Student: The target is a type II toxin-antitoxin system HicA family toxin from Burkholderia cepacia.

Target sequence: MKTKHARTLSAIYTKPTLGGIVFADIEALVVALGGSIHEGAGSRIAFELNGTRRYLHRPHPGKEAKRYQVEDVRDWFNEMGIKP

Starting nanobody, numbered sequentially: QVQLVESGGGLVQAGGSLRLSCAASGFTIDDSSLHWYRQAPGKEREWVAAIGGLFDLEHYADSVKGRFTISRDNAKNTVYLQMNSLKPEDTAVYYCNVVRYDDDYRLYNYWGQGTQVTVSS

In silico complex, binder last:
Amino acid sequence: MKTKHARTLSAIYTKPTLGGIVFADIEALVVALGGSIHEGAGSRIAFELNGTRRYLHRPHPGKEAKRYQVEDVRDWFNEMGIKP
Amino acid sequence: QVQLVESGGGLVQAGGSLRLSCAASGFTIDDSSLHWYRQAPGKEREWVAAIGGLFDLEHYADSVKGRFTISRDNAKNTVYLQMNSLKPEDTAVYYCNVVRYDDDYRLYNYWGQGTQVTVSS
């Protein structure tokens, strides 16, 4: 479990931005870092961590996060000082 | 059956301290994201503090930084909130919240019933 989260965090910070990161692994990482997940209508989802939120859509079809989503999460983590 | 039971609330003078406990049963907290929220009369519930399962990373709302400390004791399956330098505006019902994923990517979100903290001037 901790090894998978560490790999996901490293993958989020890989440049150029990866296209193969499973979105649910990002969700699980956010929770493991002390966050919460808020589900909305349809594919809408909000990540909450350190009192701040990011609004995204779960992928459909498929499981993989879009590169721009990975970049948004990376920027958000960087703003909070969360790095591999 | 999953259950979260908060305790340790009460009446305290401003400047005083309290330690809240949240005992979990029906699951182990080891990998869980553990949170405290509070709700004052007539206000929306607000997030106070969190501790993550990864790195034990601690997060605090600005209003409590430097005064409150969240911690966990995995052996007792319990999360704590140490509240120091209490102010009347800290008066609220405090809720324990646990967030976890299982191996099937199911998200679980458990809440306690709350414990009252009253800070008098």

Tutor: All the structures and binding effects here come from computation rather than measurement.

Student: Round one is Leu54Val, in the binder's CDR2. Leu54 packs against the target's Lys2, His5, Ala32 and Leu33, and its backbone hydrogen-bonds to that of Ala32. How would you characterise the effect?

Tutor: Predicted binding suffers. Val54 touches Met1, His5 and Ala32, but loses Lys2, Leu33 and the backbone bond. A shorter side chain that branches near the backbone probably fits less well between these target helices. The starting sequence remains the working design.

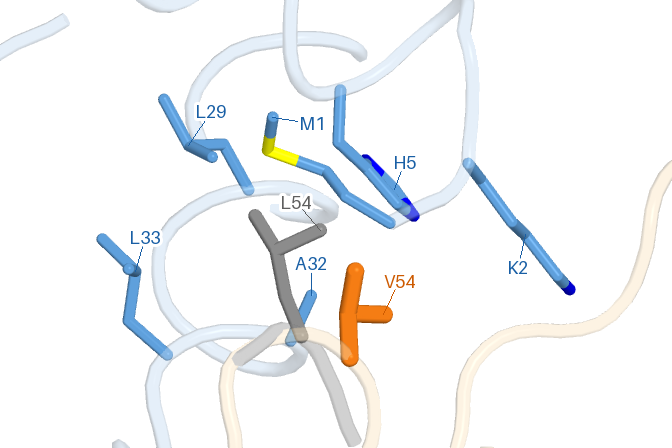
Leu54Val beside the target's Lys2, His5, Ala32 and Leu33, with the old side chain gray, the new one orange and target residues blue. These views use one predicted model apiece and draw its polar contacts as dashes; the text goes by what most predictions agree on, which may be fewer bonds.

Student: Next come Leu57Arg in CDR2 and Tyr101Val in CDR3. Leu57 rests on the target's Ile82, while Tyr101 lies against Glu27, Ala28 and Val31 and hydrogen-bonds to Glu27. Is the pair likely to hurt?

Tutor: Yes, it is predicted to, so both are dropped. Arg57 still reaches Ile82, and Val101 keeps Ala28 and Val31 but leaves Glu27. A charge beside a nonpolar residue or reduced coverage of the helix could be responsible.

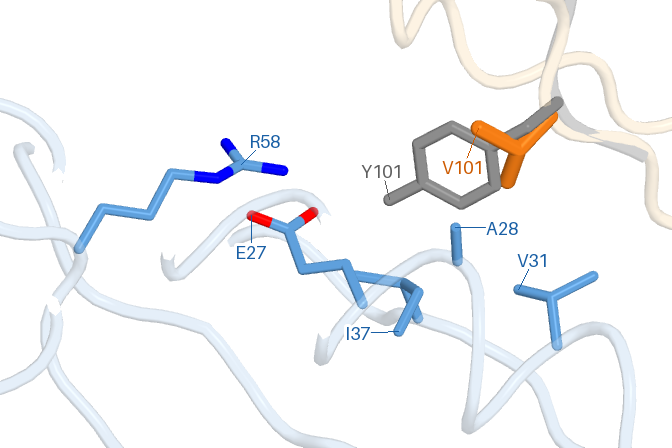
Tyr101Val with the target's Glu27, Ala28 and Val31.

Student: In CDR2, Ile51 only grazes the target's Gly34, and Leu57 sits on Ile82. If Ile51Leu and Leu57Phe were the only differences, would binding stay the same?

Tutor: No, it is expected to decrease, and neither edit is kept. Leu51 is just as peripheral, while Phe57 trades Ile82 for Leu33. That makes the ring the likelier cause, though this round cannot separate the edits.

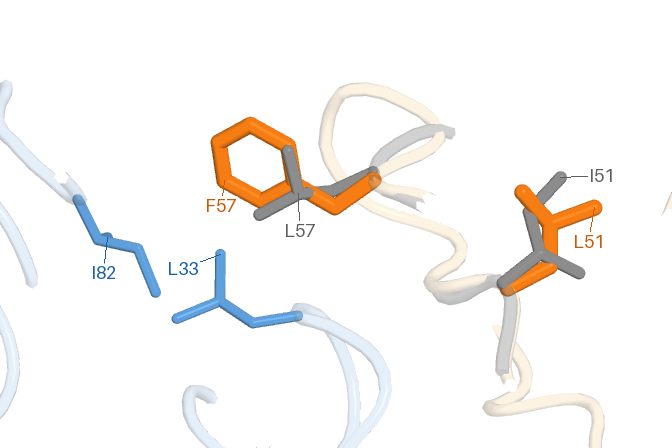
Leu57Phe and Ile51Leu, shown with the target's Leu33 and Ile82.

Student: Now Gly53Arg in CDR2 and Tyr105Phe in CDR3. Gly53 makes a backbone hydrogen bond with the target's Ala32. Tyr105 hydrogen-bonds to Lys4 and Asp25 and lies against Ala24 and Asp25. True or false: these make a weaker binder.

Tutor: True, in the predictions, so the working design stands. Arg53 keeps the backbone bond and adds a hydrogen bond to His5, but brings positive charge close to Lys2. Phe105, lacking the hydroxyl, retains only Ala24. Either the repulsion or the missing polar contacts could explain the loss.

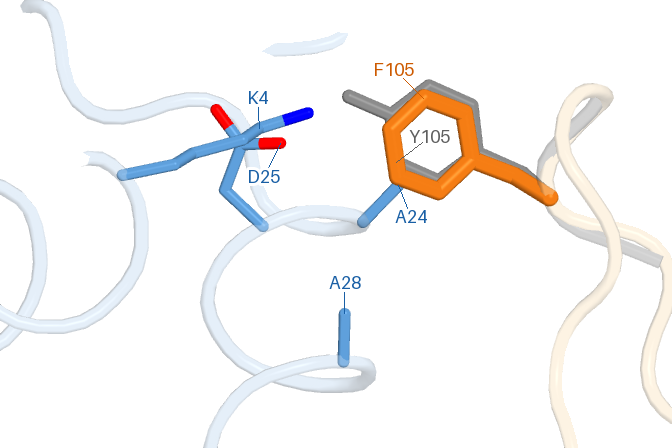
Tyr105Phe near the target's Lys4, Ala24 and Asp25.

Student: Val99, in CDR3, contacts the target's Val31. Where would you sort Val99Met: stronger, weaker or no change?

Tutor: Essentially no predicted change, and Val99 stays. Methionine keeps Val31 and extends to Ser36, so there seems to be room for a longer nonpolar side chain but little reward.

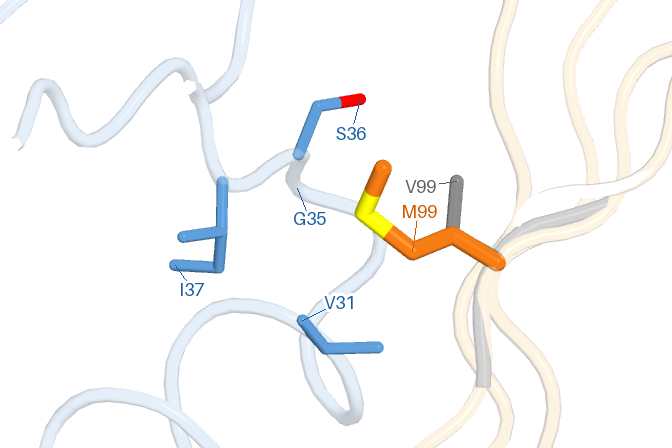
Val99Met with the target's Val31 and Ser36.

Student: Asp31Gly and Ser33Arg are both in CDR1. Asp31 just brushes the target's Met1. Ser33 nestles against Val31 and Gly34 and hydrogen-bonds to the backbones of Val31, Gly34 and Gly35. Is this variant affinity-enhancing, affinity-reducing or neutral?

Tutor: It is predicted to be sharply affinity-reducing, and is discarded. The complex cannot be modelled reliably, so its new contacts are unknown. I suspect arginine is too large for a spot so close to the target's backbone, but the glycine may contribute too.

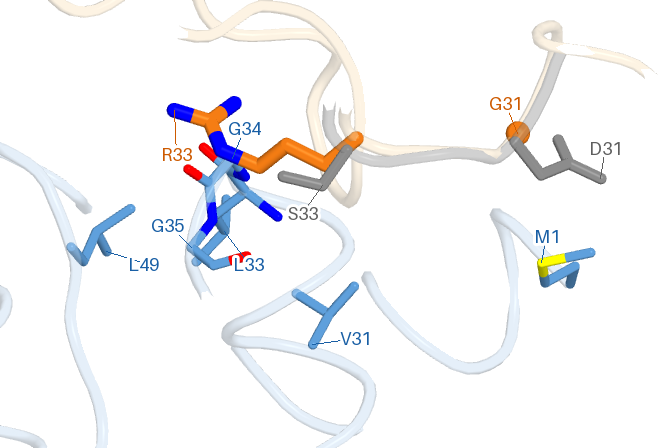
Ser33Arg and Asp31Gly laid onto the earlier design's pose, with the target's Met1, Val31, Gly34 and Gly35.

Student: What is the effect of Leu54Val with Leu57Trp? The first leucine contacts the target's Lys2, His5, Ala32 and Leu33, and the second Ile82.

Tutor: Modelled binding suffers badly, so both leucines stay. Val54 touches only Met1 and Ala32, without the backbone bond, while Trp57 spans Leu33 and Ile82. The drop exceeds that of Leu54Val alone, suggesting that the bulky tryptophan adds a cost in this combination.

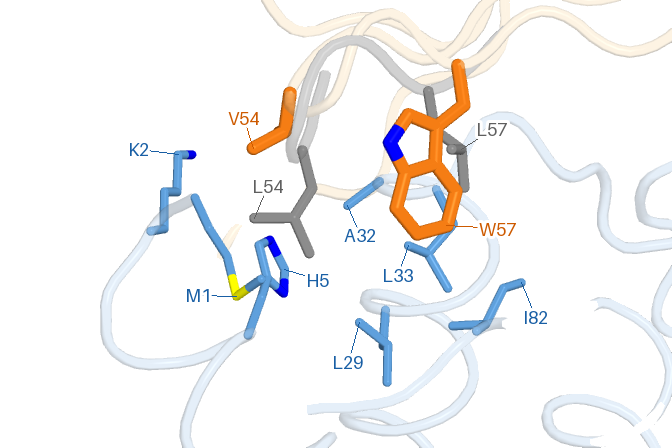
Leu54Val and Leu57Trp among the target's Met1, Ala32, Leu33 and Ile82.

Student: Is Leu54Asn on its own likely to hurt, at that same site between the target's His5, Ala32 and Leu33?

Tutor: Yes, it likely does, and it is set aside. Asn54 preserves the backbone bond to Ala32, touches Met1 and hydrogen-bonds to the backbone of Lys2, but gives up His5 and Leu33. The new polar contact apparently cannot replace leucine's nonpolar fit.

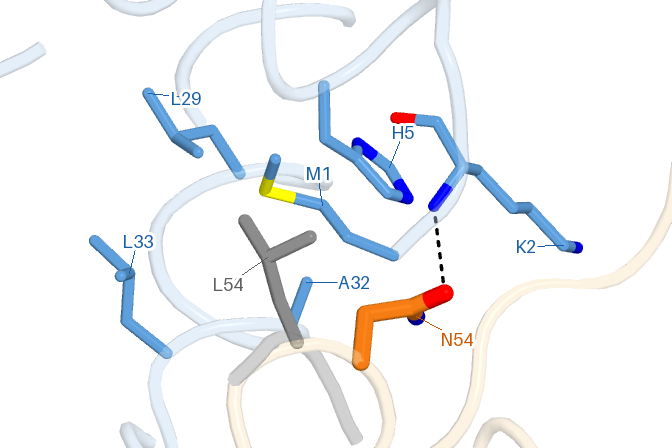
Leu54Asn with the target's Met1, Lys2, His5, Ala32 and Leu33.

Student: Gly53 meets the target through its backbone bond to Ala32. With Gly53Ser as the only difference, would binding remain the same?

Tutor: No, it is predicted to increase, and Ser53 joins the working design. The contacts don't explain why: the backbone bond persists, nothing new forms, and the neighbouring Leu54 loses touch with the target's Lys2. Serine is less flexible than glycine, so it may steady CDR2.

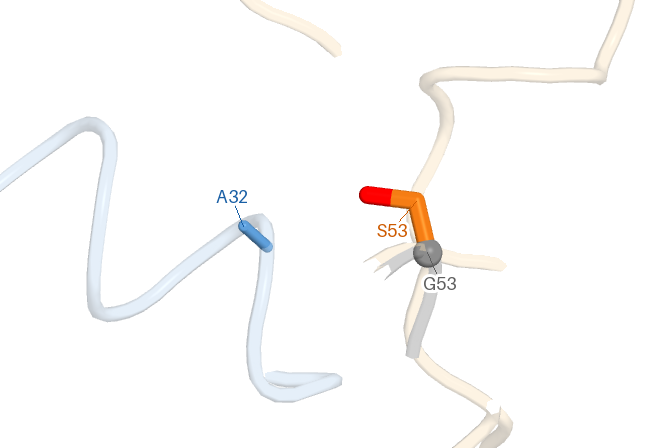
Gly53Ser beside the target's Ala32.

Student: Now Ile51Leu alone, where the isoleucine skims the target's Gly34. True or false: binding weakens.

Tutor: False; predicted binding barely shifts, and Ile51 stays. Leucine makes the same marginal contact. This points to Leu57Phe as the costly edit in their earlier pairing.

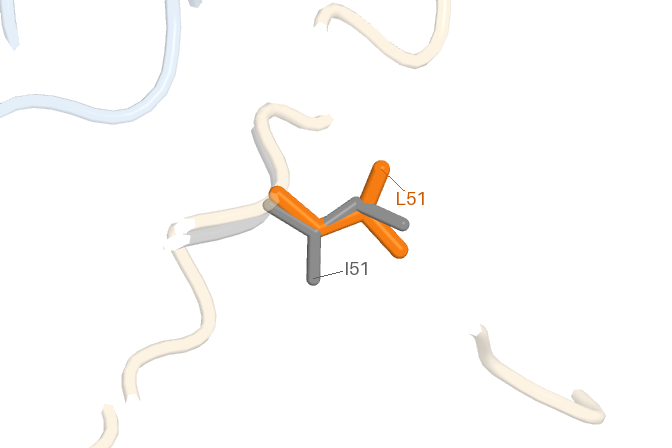
Ile51Leu, with no target residue close enough to be drawn.

Student: Ser53Gly comes with Glu58Thr, also in CDR2. Ser53 has the backbone bond to the target's Ala32, and Glu58 has no consistent contact. Stronger, weaker or unchanged?

Tutor: Weaker, by prediction, so the working design keeps Ser53 and Glu58. Gly53 retains the bond, Thr58 stays clear of the target, and Leu54 regains Lys2. Undoing the helpful serine could account for the result, though an effect of the threonine can't be excluded.

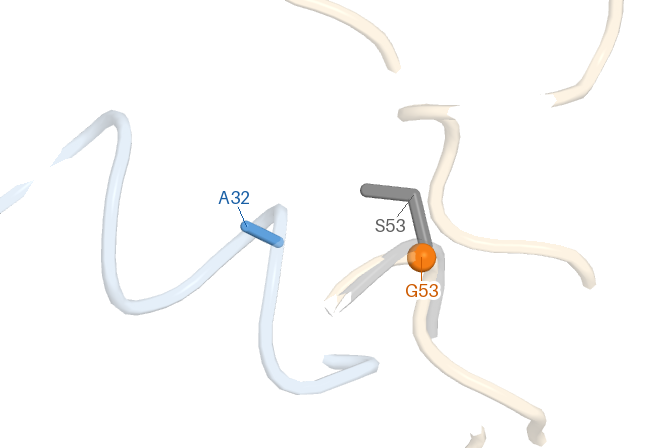
Ser53Gly next to the target's Ala32.

Student: How would you classify Leu54Trp with Arg100Leu? Leu54 now lies against the target's His5, Ala32 and Leu33, while Arg100, in CDR3, hardly reaches Val31.

Tutor: As strongly affinity-reducing in the model, and neither is carried forward. Trp54 keeps leucine's partners and adds Lys2, Ala6, Leu9 and Leu29, while Leu100 makes no lasting contact. Elsewhere, the binder's Tyr37 gains hydrogen bonds to Ser36 and Glu48, but its Ser33 loses the bond to Gly35 and its Phe55 leaves Leu33. The large ring may wedge the interface out of position, or losing the arginine may matter. More contact need not mean better predicted binding.

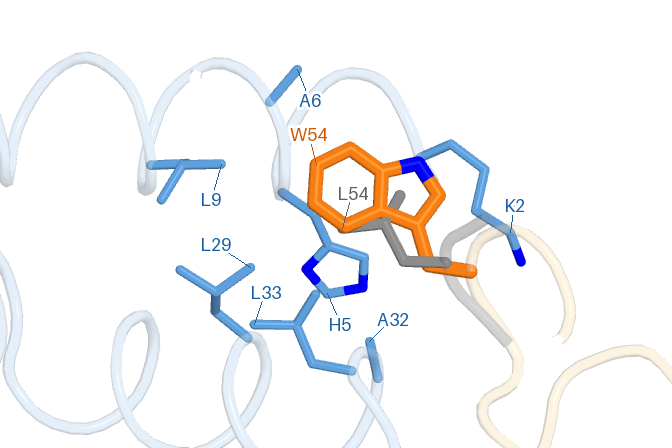
Leu54Trp among the target's Lys2, His5, Ala6, Leu9, Leu29, Ala32 and Leu33.

Student: What do Leu57Thr and Asn97Thr do together? Leu57 leans on the target's Ile82, and Asn97, at the base of CDR3, has no regular partner on the target.

Tutor: Predicted binding falls steeply, and both are dropped. Thr57 loses Ile82 and only grazes Leu33, and Thr97 stays off the target. Threonine may be too short and polar at 57, while the edit at 97 could disturb the loop from within.

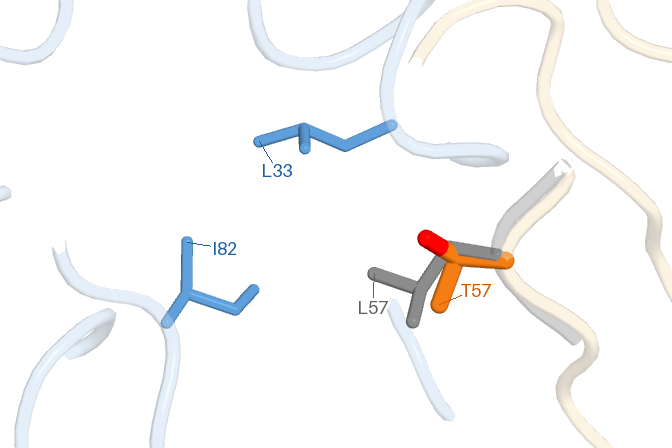
Leu57Thr with the target's Leu33 and Ile82.

Student: Are Phe55Lys and His59Val, in CDR2, likely to hurt? Phe55 covers the target's Leu33. His59 hydrogen-bonds to the backbone of Leu33 and contacts Gly34, Leu49 and Asn50.

Tutor: Yes, severely, according to the predictions, so both original residues stay. No dependable binding arrangement emerges. Lysine puts a charge where a ring met a nonpolar residue, and valine's side chain cannot make histidine's hydrogen bond, so either could be to blame.

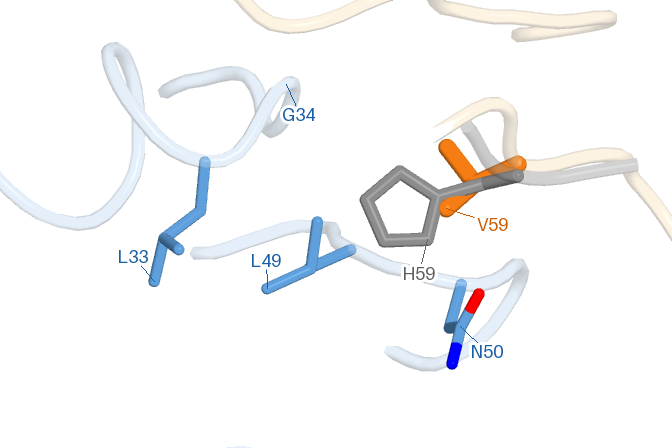
His59Val with the target's Leu33, Gly34, Leu49 and Asn50.

Student: If Leu57Val, at the contact with the target's Ile82, were the only edit, would binding hold steady?

Tutor: No, it is expected to decrease, so Leu57 remains. Val57 misses Ile82 and merely brushes Leu33, and the binder's Phe55 slips off Leu33. Valine is nonpolar, but apparently too short.

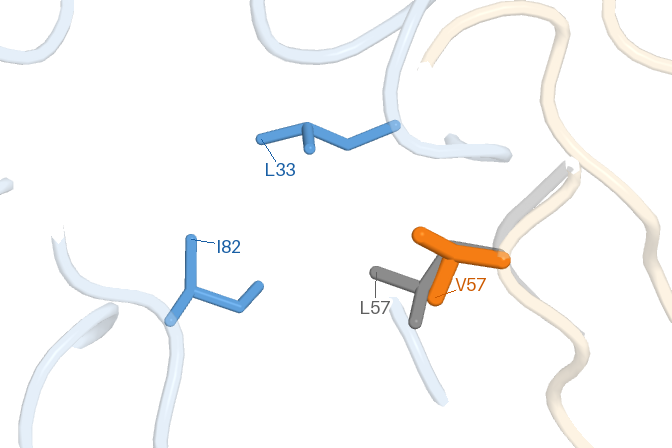
Leu57Val near the target's Leu33 and Ile82.

Student: True or false: Leu57Tyr, facing that same Ile82, makes a weaker binder.

Tutor: True, it is predicted to be weaker, and is not adopted. Tyr57 reaches both Ile82 and Leu33, yet the binder's Phe55 again loses Leu33. Reach alone seems insufficient, and the ring may crowd its neighbour.

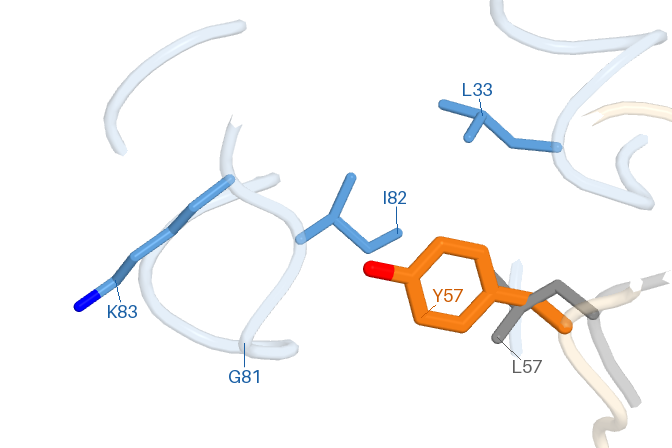
Leu57Tyr with the target's Leu33 and Ile82.

Student: And which bin for Leu57Lys, again replacing the leucine on the target's Ile82?

Tutor: The weaker bin, by computation, leaving the working design unchanged. Lys57 abandons Ile82 and scarcely meets Leu33. Its charged tip probably prefers water. Taken together, the variants suggest that this spot suits leucine's shape as well as its nonpolar character.

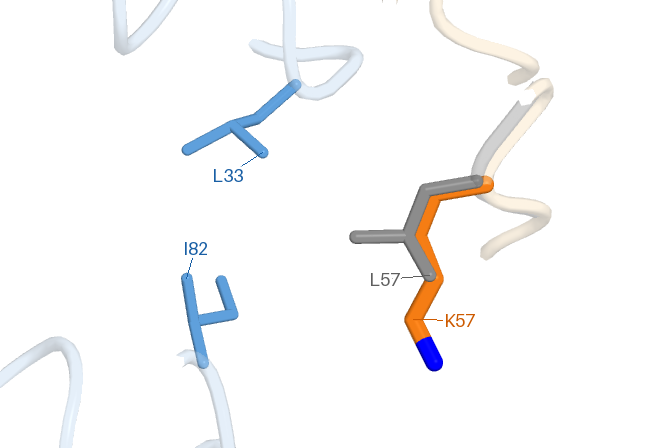
Leu57Lys beside the target's Leu33 and Ile82.

Student: Tyr101Ile and Asn109Asp are both in CDR3. Tyr101 lies along the target's Glu27, Ala28 and Val31, with a hydrogen bond to Glu27, and Asn109 has no stable contact. Enhancing, reducing or neutral?

Tutor: Predicted to be affinity-enhancing, so both enter the working design. Ile101 gives up the hydrogen bond but still lies against Glu27, Ala28 and Val31, whereas valine earlier fell short of Glu27. Asp109 stays off the target, and the binder's Leu54 recovers Lys2. Isoleucine may suit this helix face, or aspartate may act through charge or loop shape. Neither appears alone, so the credit can't be assigned.

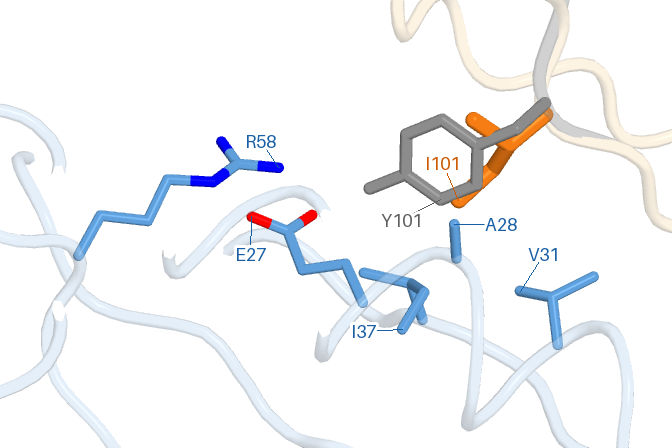
Tyr101Ile with the target's Glu27, Ala28 and Val31.

Student: Which design comes out best overall?

Tutor: The one carrying Gly53Ser, Tyr101Ile and Asn109Asp. It is predicted to bind far better than the start, with a confidently modelled interface.

Its sequence is: QVQLVESGGGLVQAGGSLRLSCAASGFTIDDSSLHWYRQAPGKEREWVAAIGSLFDLEHYADSVKGRFTISRDNAKNTVYLQMNSLKPEDTAVYYCNVVRIDDDYRLYDYWGQGTQVTVSS

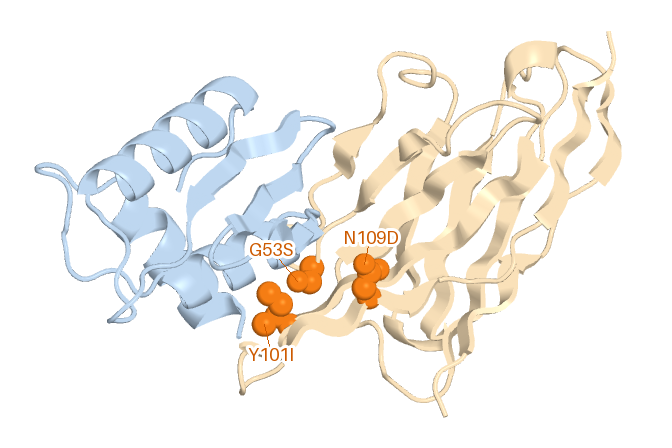
The whole final complex, with the target pale blue, the binder pale orange and the side chains that differ from the start as orange spheres.

Student: So what does this target want from a binder?

Tutor: The predictions favor a close fit around the target's helix from Ala24 to Leu33 and the Gly34–Gly35 turn after it. In the binder's CDR2, they favor serine at 53, leucine at 54 against His5, Ala32 and Leu33, and leucine at 57 against Ile82, with Phe55 covering Leu33. In CDR3, nonpolar residues at 99 and 101 cover Val31, with Ile101 favored together with Asp109.

The binder's small Ser33, along with His35 and His59, hydrogen-bonds to the target's backbone, while Tyr105 bonds to Lys4 and Asp25. Ser33, Phe55, His59 and Tyr105 look worth keeping, although each changes only in paired edits. The binder's Trp47, on Asn50 and Gly51, and Leu107, on Ile37, also contribute contacts but are never varied.

The predictions disfavor shorter, polar or aromatic replacements for either CDR2 leucine, and positive charge at 57. More tentatively, they argue against bulk at 33 and arginine at 53, near the target's Lys2. Modest nonpolar swaps at 51 and 99 appear tolerated but offer no predicted gain.